The target is a FeoA domain protein from Francisellaceae: MKLIMVIIYRMSVYKSNTKYKIKGYREECPISYKNKLLSLGLLPGKVLEIKRKALFGGPCQVSVRNADISIRIKELNLLELEEIN

The starting antibody Fv, with its heavy (H:) and light (L:) chains each numbered sequentially, is: VH: DVQLQESGPSLVKPSQTLSLTCSVTGDSISSKDWSWIRKFPGNRLEYMGYVDRDGDTGYNPSLKSRISITRDTSKNQYYLDLNSVTTEDTATYYCANGQLEYWGQGTLVTVSA VL: DIVLTQSPATLSVTPGNSVSLSCRASQSVNQDLHWYQQKSHESPRLLIKFASERASGIPSRFSGSGSGTDFTLSINSVETEDFGMYFCQQFEIPPVTFGGGTKLEIK

Modelled complex:
Amino acid sequence: MKLIMVIIYRMSVYKSNTKYKIKGYREECPISYKNKLLSLGLLPGKVLEIKRKALFGGPCQVSVRNADISIRIKELNLLELEEIN
Amino acid sequence: DVQLQESGPSLVKPSQTLSLTCSVTGDSISSKDWSWIRKFPGNRLEYMGYVDRDGDTGYNPSLKSRISITRDTSKNQYYLDLNSVTTEDTATYYCANGQLEYWGQGTLVTVSA
Amino acid sequence: DIVLTQSPATLSVTPGNSVSLSCRASQSVNQDLHWYQQKSHESPRLLIKFASERASGIPSRFSGSGSGTDFTLSINSVETEDFGMYFCQQFEIPPVTFGGGTKLEIK
């Protein structure tokens, strides 16, 4: 059971052209990063869409409320996301 | 313009640690993300991992227990350490920026007794 | 891991003719696929980004198409400097993986 859960969560995988509902912020999210995410419109209850990915470390193009923003995977990992179709 | 150059030994014995340096000129490594890639005999490319501008790393799971990527911002260099090598680690090793737009010239490392 | 299968493994062509190189992914990678060229004794060179966008400085005879699992790199009127290896690379699903390559050689 734990090995299956660890394998599932070893790598955060976000799919291009896929929408995600923002459930909240992870508890380990630093205040400064939370303020950045808020200022970009990445709020609980909102929907984001991954438009383009980048190689690891690089910023992805993400759409929130029809505005495009750049955000790195490690920053997206500070959000609690639920995939929606 | 950003330039990358790999350096290190060309021959490493099995069970030893393969250690390479990437020297970067034309930009500060603390402001960008940096990668290591290798090409095996037979033209198979493998993405090994990265170190990002915050010093955080991500590794190919195939190498997780053996790989370490570090940096020294004062020397504008970043490093690859690959532990416990075998002859199957014989490859040309490349450093590159995080988006693989700029590559070093590559260095052949042979693992042989 | 996502497997990228490139075909043919070797493609012989007379300069001036056009060719198409195939890359097939084991599952959808959307448009998160790049193409690289590597000539003998050189480092890889980014050719095509996001399946279809030429990288800076890449001649217009190079083009890419496809989405999902099937991708094509086309070279219109191959020139002698085009011979070498061509690799596709996906970055939709970690870890990043490359195709096995297609060798483009003179007929």

All structures and effects on binding described here are computed, not measured.

Round 1 makes the mutation L:V96A in CDR-L3, where the valine only grazes target Leu55. The change is predicted to be helpful, and the variant becomes the reference, the design on which further mutations are made and judged. The alanine lightly touches target Leu55 and Phe56, and L:Asp32 gains a hydrogen bond to the backbone of target Lys53. A smaller side chain may let this target loop settle more comfortably.

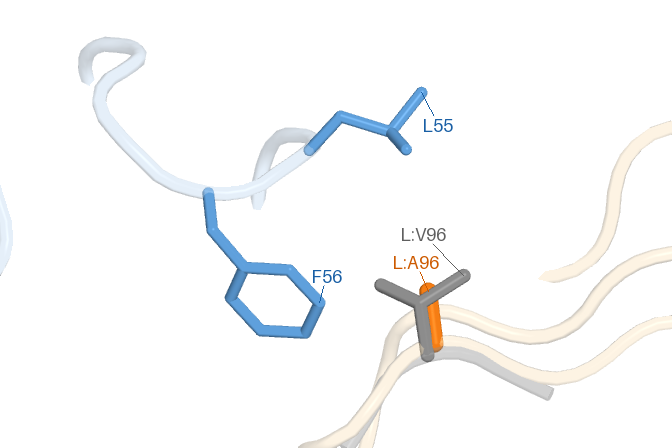
L:V96A beside target Leu55 and Phe56, with the old side chain in gray, the new one in orange and target residues in blue. These views use one predicted model apiece and draw its polar contacts as dashes; only those that persist from model to model count as bonds in the text.

Round 2 combines H:Q99M/L:F50W/L:Q89I. H:Gln99 lies against target Leu55 and hydrogen-bonds to its backbone, L:Phe50 rests on target Arg52, and L:Gln89 skims Leu55. By the model, the variant is far less likely to bind. The tryptophan reaches target Arg52 and Lys53, but the methionine and isoleucine make no lasting contact, and L:Asp32 loses its hydrogen bonds. Lost polar contacts may contribute, though no single mutation can be blamed.

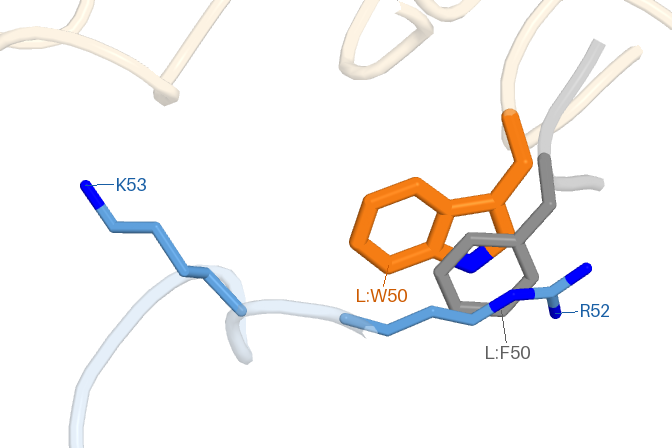
L:F50W with target Arg52 and Lys53.

Round 3 tries H:D33G/H:Y50N/L:F50G. H:Asp33 brushes target Gly57 and Gly58, H:Tyr50 covers target Phe56 and Gly57, and L:Phe50 meets target Arg52. The combination is predicted to be strongly deleterious. No reliable binding arrangement emerges, plausibly because removing two aromatic rings together strips away much of the packing surface.

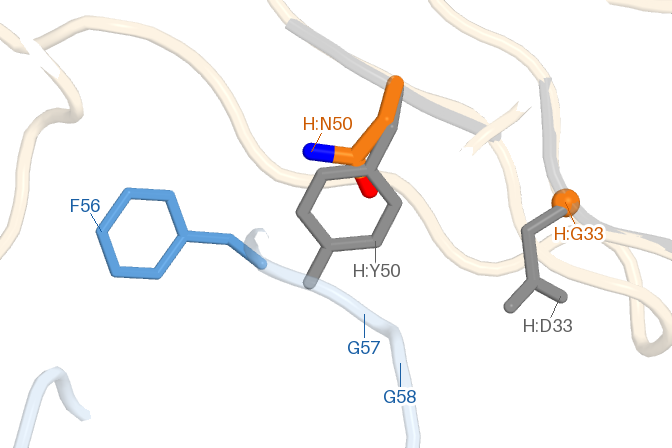
H:Y50N/H:D33G overlaid on the reference pose, with target Phe56, Gly57 and Gly58.

Round 4, H:Y50H/L:F50L/L:I93W, changes the same two aromatics along with L:Ile93, which lies at the edge of target Phe56. This set is predicted to be very harmful. Again the antibody cannot be placed with confidence, so contacts cannot tell us whether the smaller residues or the bulky tryptophan matter more.

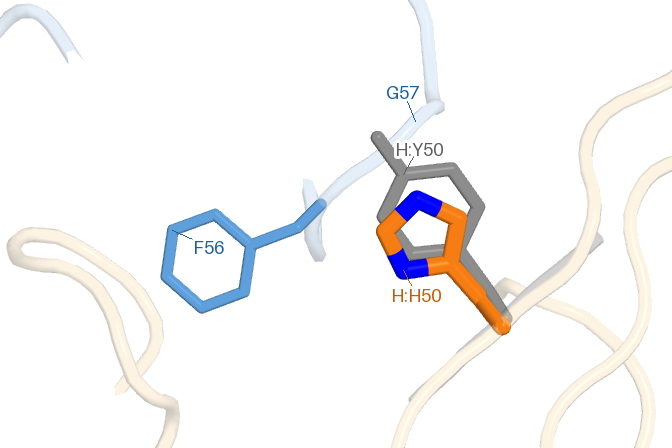
H:Y50H overlaid on the reference pose, with target Phe56 and Gly57.

Round 5 introduces H:G98Q/L:H34R/L:I93L. H:Gly98 and L:Ile93 make glancing contact with target Leu55 and Phe56, respectively, while L:His34 has no steady partner. The model rates the variant less likely to bind. The glutamine hydrogen-bonds to the backbone of target Leu55 and Phe56, the arginine meets Leu55, and the leucine reaches target Val13. However, H:Gln99 lets go of Leu55, and L:Asn30 loses its bond to the backbone of target Ser16. The new contacts seem to come at the expense of existing ones.

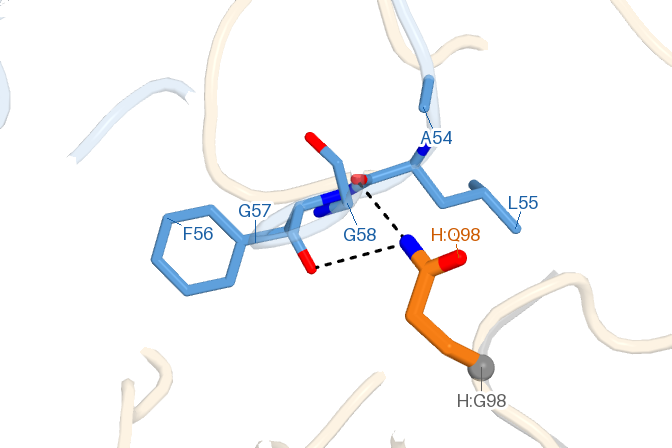
H:G98Q with the target segment from Ala54 to Gly58.

Round 6 makes H:T57A in CDR-H2, where the threonine has no persistent contact with the target. The mutation is predicted to be neutral and is not kept. The alanine's backbone hydrogen-bonds to target Tyr9, but this contact, which does not use the side chain, brings no evident advantage.

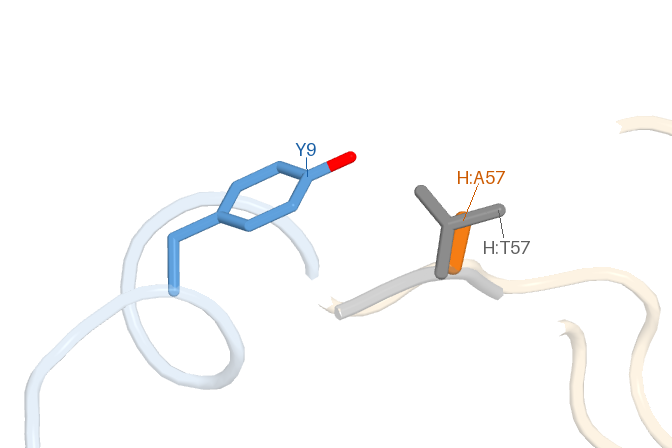
H:T57A with target Tyr9.

Round 7 tests H:D33Q, replacing the CDR-H1 aspartate that just reaches target Gly57 and Gly58. The change is predicted to be harmful. Glutamine bonds to the backbone of target Phe56 and Gly58 and lies against Gly57, while H:Gln99 loses both its hydrogen bond and its packing with target Leu55. The longer side chain may shift the target loop away from CDR-H3.

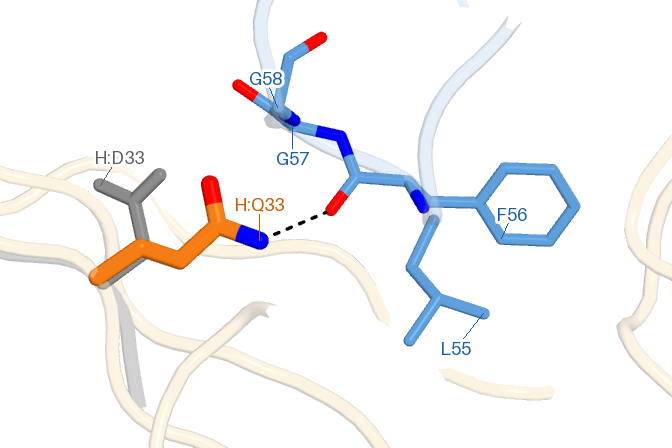
H:D33Q with target Leu55, Phe56, Gly57 and Gly58.

Round 8 makes H:D54H in CDR-H2, where the aspartate forms salt bridges with target Arg72 and Lys74. Binding becomes much less likely, by the model, and no dependable complex is found. Histidine is larger and mostly uncharged, so it probably cannot replace a carboxylate facing these positive side chains.

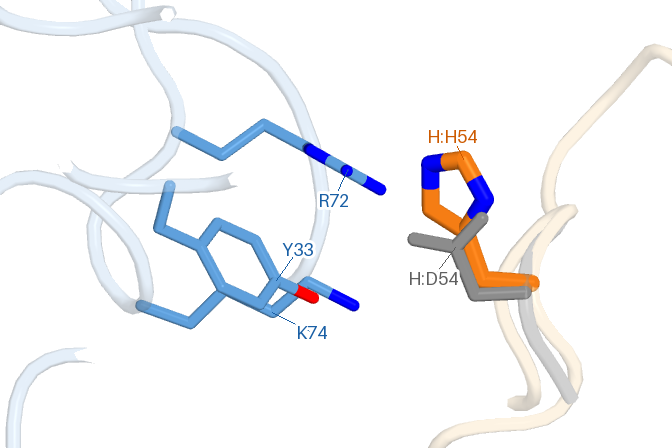
H:D54H overlaid on the reference pose, with target Tyr33, Arg72 and Lys74.

Round 9 turns to L:E92F in CDR-L3. The glutamate hydrogen-bonds to the side chain and backbone of target Ser16, and its own backbone bonds to target Lys53. The mutation is predicted to be deleterious. Phenylalanine keeps the Lys53 bond and leans on target Lys15, but the bonds to Ser16 disappear. A nonpolar contact appears to be a poor exchange for them.

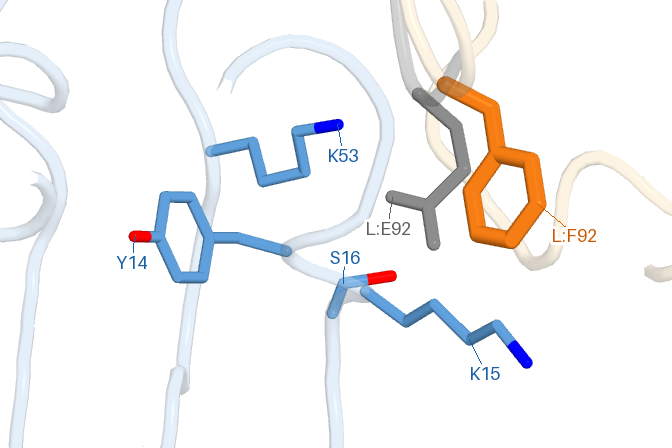
L:E92F with target Tyr14, Lys15, Ser16 and Lys53.

Round 10 makes H:D56N at a CDR-H2 aspartate that forms a salt bridge with target Lys74. The substitution is predicted to be severely harmful, and the binding arrangement becomes uncertain. Because asparagine keeps nearly the same size and shape, the missing negative charge is the likely cause.

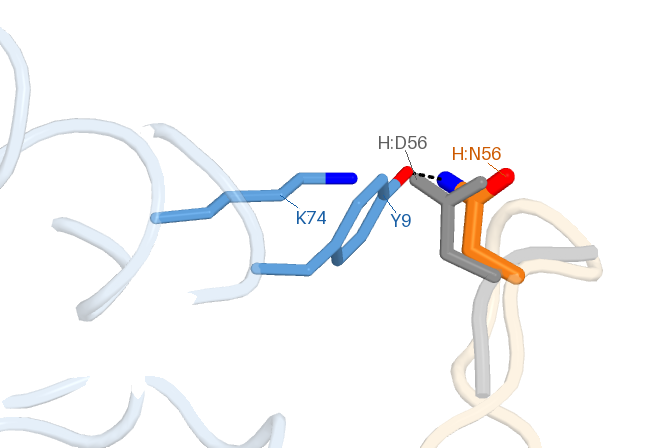
H:D56N with target Tyr9 and Lys74.

Round 11 tests L:D32S in CDR-L1. The aspartate hydrogen-bonds to target Ser16 and to the backbone of target Lys53, against which it also packs. The mutation is predicted to be beneficial and joins L:V96A in the reference. Serine touches those residues only lightly, while L:Asn30 trades its packing against Ser16 for a hydrogen bond to the side chain. The contacts alone do not explain the gain; perhaps removing water from the aspartate costs more than its bonds repay.

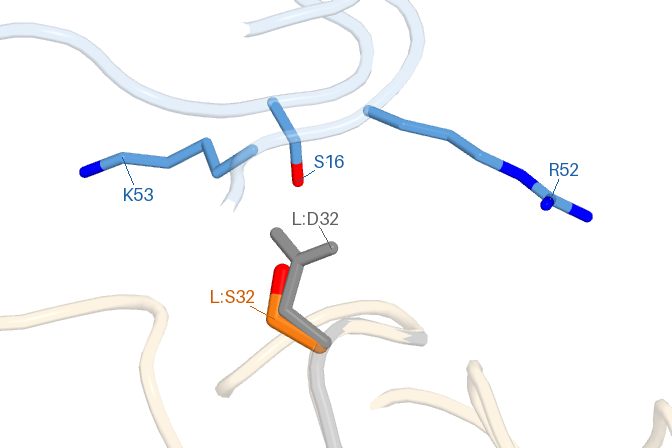
L:D32S with target Ser16, Arg52 and Lys53.

Round 12 examines L:F50L alone, at the CDR-L2 ring that rests on target Arg52. The variant is less likely to bind, by the model. Leucine still contacts Arg52, but a flat ring probably fits against arginine better than a branched chain does. The penalty is milder than in round 4, which suggests that the other mutations there also contribute, although the reference has since changed.

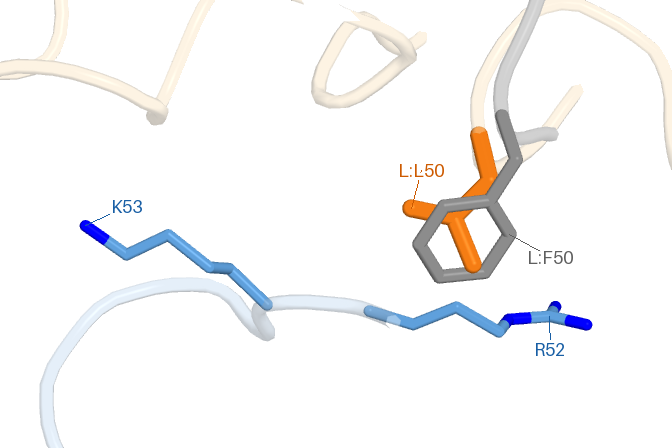
L:F50L with target Arg52 and Lys53.

Round 13 combines H:D33S/H:Q99E/L:A96V. H:Asp33 skims target Gly57 and Gly58, H:Gln99 holds target Leu55 by packing and a hydrogen bond, and L:Ala96 now sits against target Phe56. Together the mutations are predicted to be harmful. The serine bonds to the backbone of Gly57, but the glutamate hardly reaches Leu55 and the restored valine has no stable contact. H:Arg53 also comes near the like-charged target Lys36. Undoing round 1 and placing a charge beside a leucine are both plausible costs.

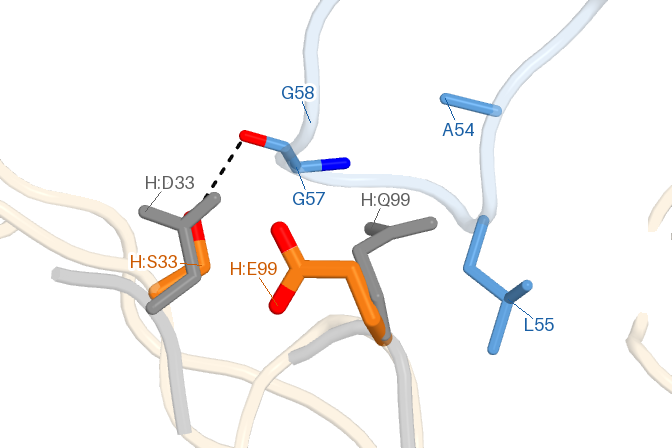
H:D33S/H:Q99E with target Ala54, Leu55, Gly57 and Gly58.

Round 14 makes L:I93F, where the isoleucine has only marginal contact with target Phe56. The change is predicted to be harmless but no improvement, so the reference stands. The ring settles against target Lys15 while L:Ala96 loses its packing with Phe56, and these effects may roughly cancel.

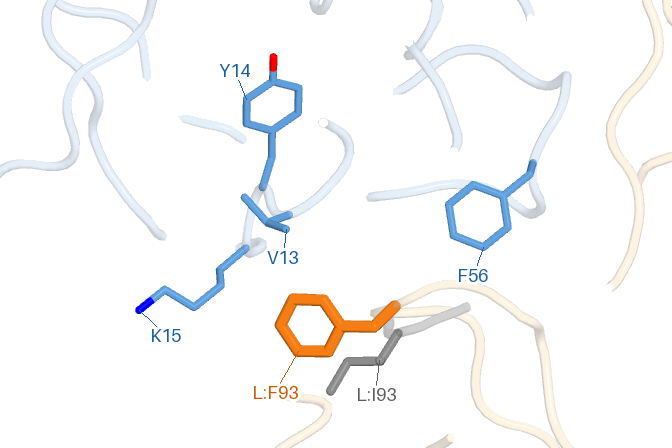
L:I93F with target Val13, Tyr14, Lys15 and Phe56.

Round 15 introduces H:D33S/H:S35P/H:R53E. H:Asp33 lies at the fringe of target Gly57 and Gly58, H:Ser35 has no regular target contact, and H:Arg53 sits close to another positive residue, target Arg72. The model finds this variant more likely to bind, and all three mutations enter the reference.

H:Glu53 now forms a salt bridge with Arg72. H:Ser33 hydrogen-bonds to the backbone of target Phe56 and packs against that residue, as do H:Pro35, H:Tyr47 and H:Leu100. Phe56 in turn leaves L:Pro94 and L:Ala96, and H:Gln99 gives up its hydrogen bond to target Leu55, so that bond appears dispensable. Turning repulsion into attraction and enclosing Phe56 with the heavy chain are both reasonable explanations, but their shares cannot be separated.

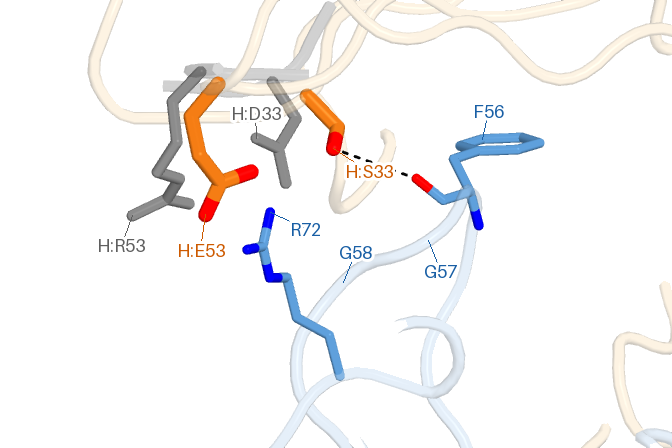
H:D33S/H:R53E with target Phe56, Gly57, Gly58 and Arg72.

Round 16 tests L:F91D in CDR-L3, where the ring spans target Lys53, Ala54 and Leu55. The mutation is predicted to be deleterious. Aspartate keeps only the Leu55 contact, and H:Leu100 loses its own packing there. New contacts elsewhere, including a hydrogen bond from H:Asp54 to target Tyr33, do not compensate. A short, charged side chain probably covers this largely nonpolar surface poorly.

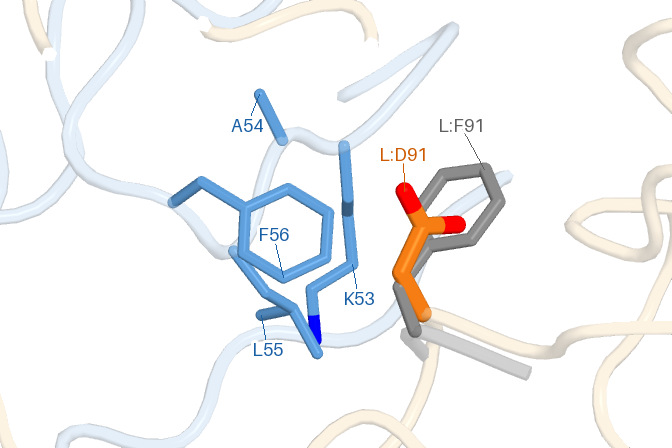
L:F91D with target Lys53, Ala54, Leu55 and Phe56.

Round 17 makes H:G98R in CDR-H3, where the glycine lightly touches target Leu55 and Phe56. By the model, the variant is about as likely to bind as the reference, and it is not adopted. Arginine bonds to the backbone of Leu55 and lies along target Leu55, Phe56 and Gly58. The cost of confining a long, charged side chain may offset these contacts.

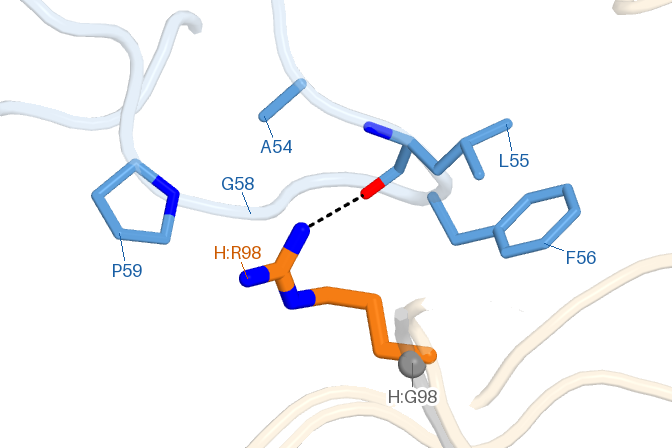
H:G98R with target Ala54, Leu55, Phe56, Gly58 and Pro59.

Round 18 tries L:N30I in CDR-L1, where the asparagine hydrogen-bonds to the backbone and side chain of target Ser16. The mutation is predicted to be neutral, leaving the reference unchanged. Isoleucine nestles against target Ser16 and Asn17, so packing can apparently stand in for hydrogen bonding at this position.

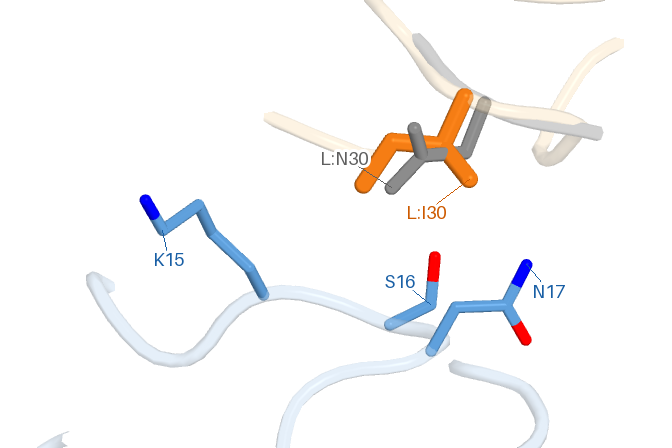
L:N30I with target Lys15, Ser16 and Asn17.

The best design overall is the reference from round 15, carrying H:D33S/H:S35P/H:R53E/L:D32S/L:V96A. Its interface is modelled with confidence, and it is predicted to be far more likely to bind than the starting antibody.

Its sequence is: VH: DVQLQESGPSLVKPSQTLSLTCSVTGDSISSKSWPWIRKFPGNRLEYMGYVDEDGDTGYNPSLKSRISITRDTSKNQYYLDLNSVTTEDTATYYCANGQLEYWGQGTLVTVSA VL: DIVLTQSPATLSVTPGNSVSLSCRASQSVNQSLHWYQQKSHESPRLLIKFASERASGIPSRFSGSGSGTDFTLSINSVETEDFGMYFCQQFEIPPATFGGGTKLEIK

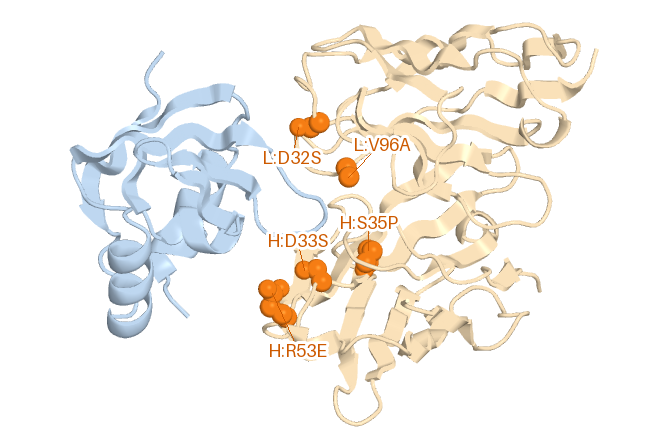
The whole final complex, with the target in pale blue, the binder in pale orange and the side chains that differ from the start as orange spheres.

Against this target, the predictions favor an acidic CDR-H2 facing target Arg72 and Lys74. H:Asp52, H:Glu53, H:Asp54 and H:Asp56 supply the salt bridges. The evidence is strongest for H:Asp54 and H:Asp56, where single replacements are predicted to be very harmful.

They also favor close nonpolar packing around the target loop that bears Leu55 and Phe56. Aromatic L:Phe91, H:Tyr50 and H:Tyr47 provide it together with H:Leu100, accompanied by the compact H:Ser33, H:Pro35 and L:Ala96. Target Arg52 is met by L:Phe50, where the ring is preferred to leucine, and by a salt bridge from L:Glu53, which no round tests. Near target Ser16, the preference is for a hydrogen-bond acceptor such as L:Glu92 and for the small, neutral L:Ser32.

The predictions argue against neutralizing the CDR-H2 acids, shrinking the contacting aromatics, putting a charge in place of L:Phe91 or a nonpolar ring in place of L:Glu92, and lengthening heavy-chain residue 33 to glutamine. Extra contacts alone are a poor guide: several larger side chains gain them with no predicted benefit, whereas both single mutations predicted to help make a side chain smaller.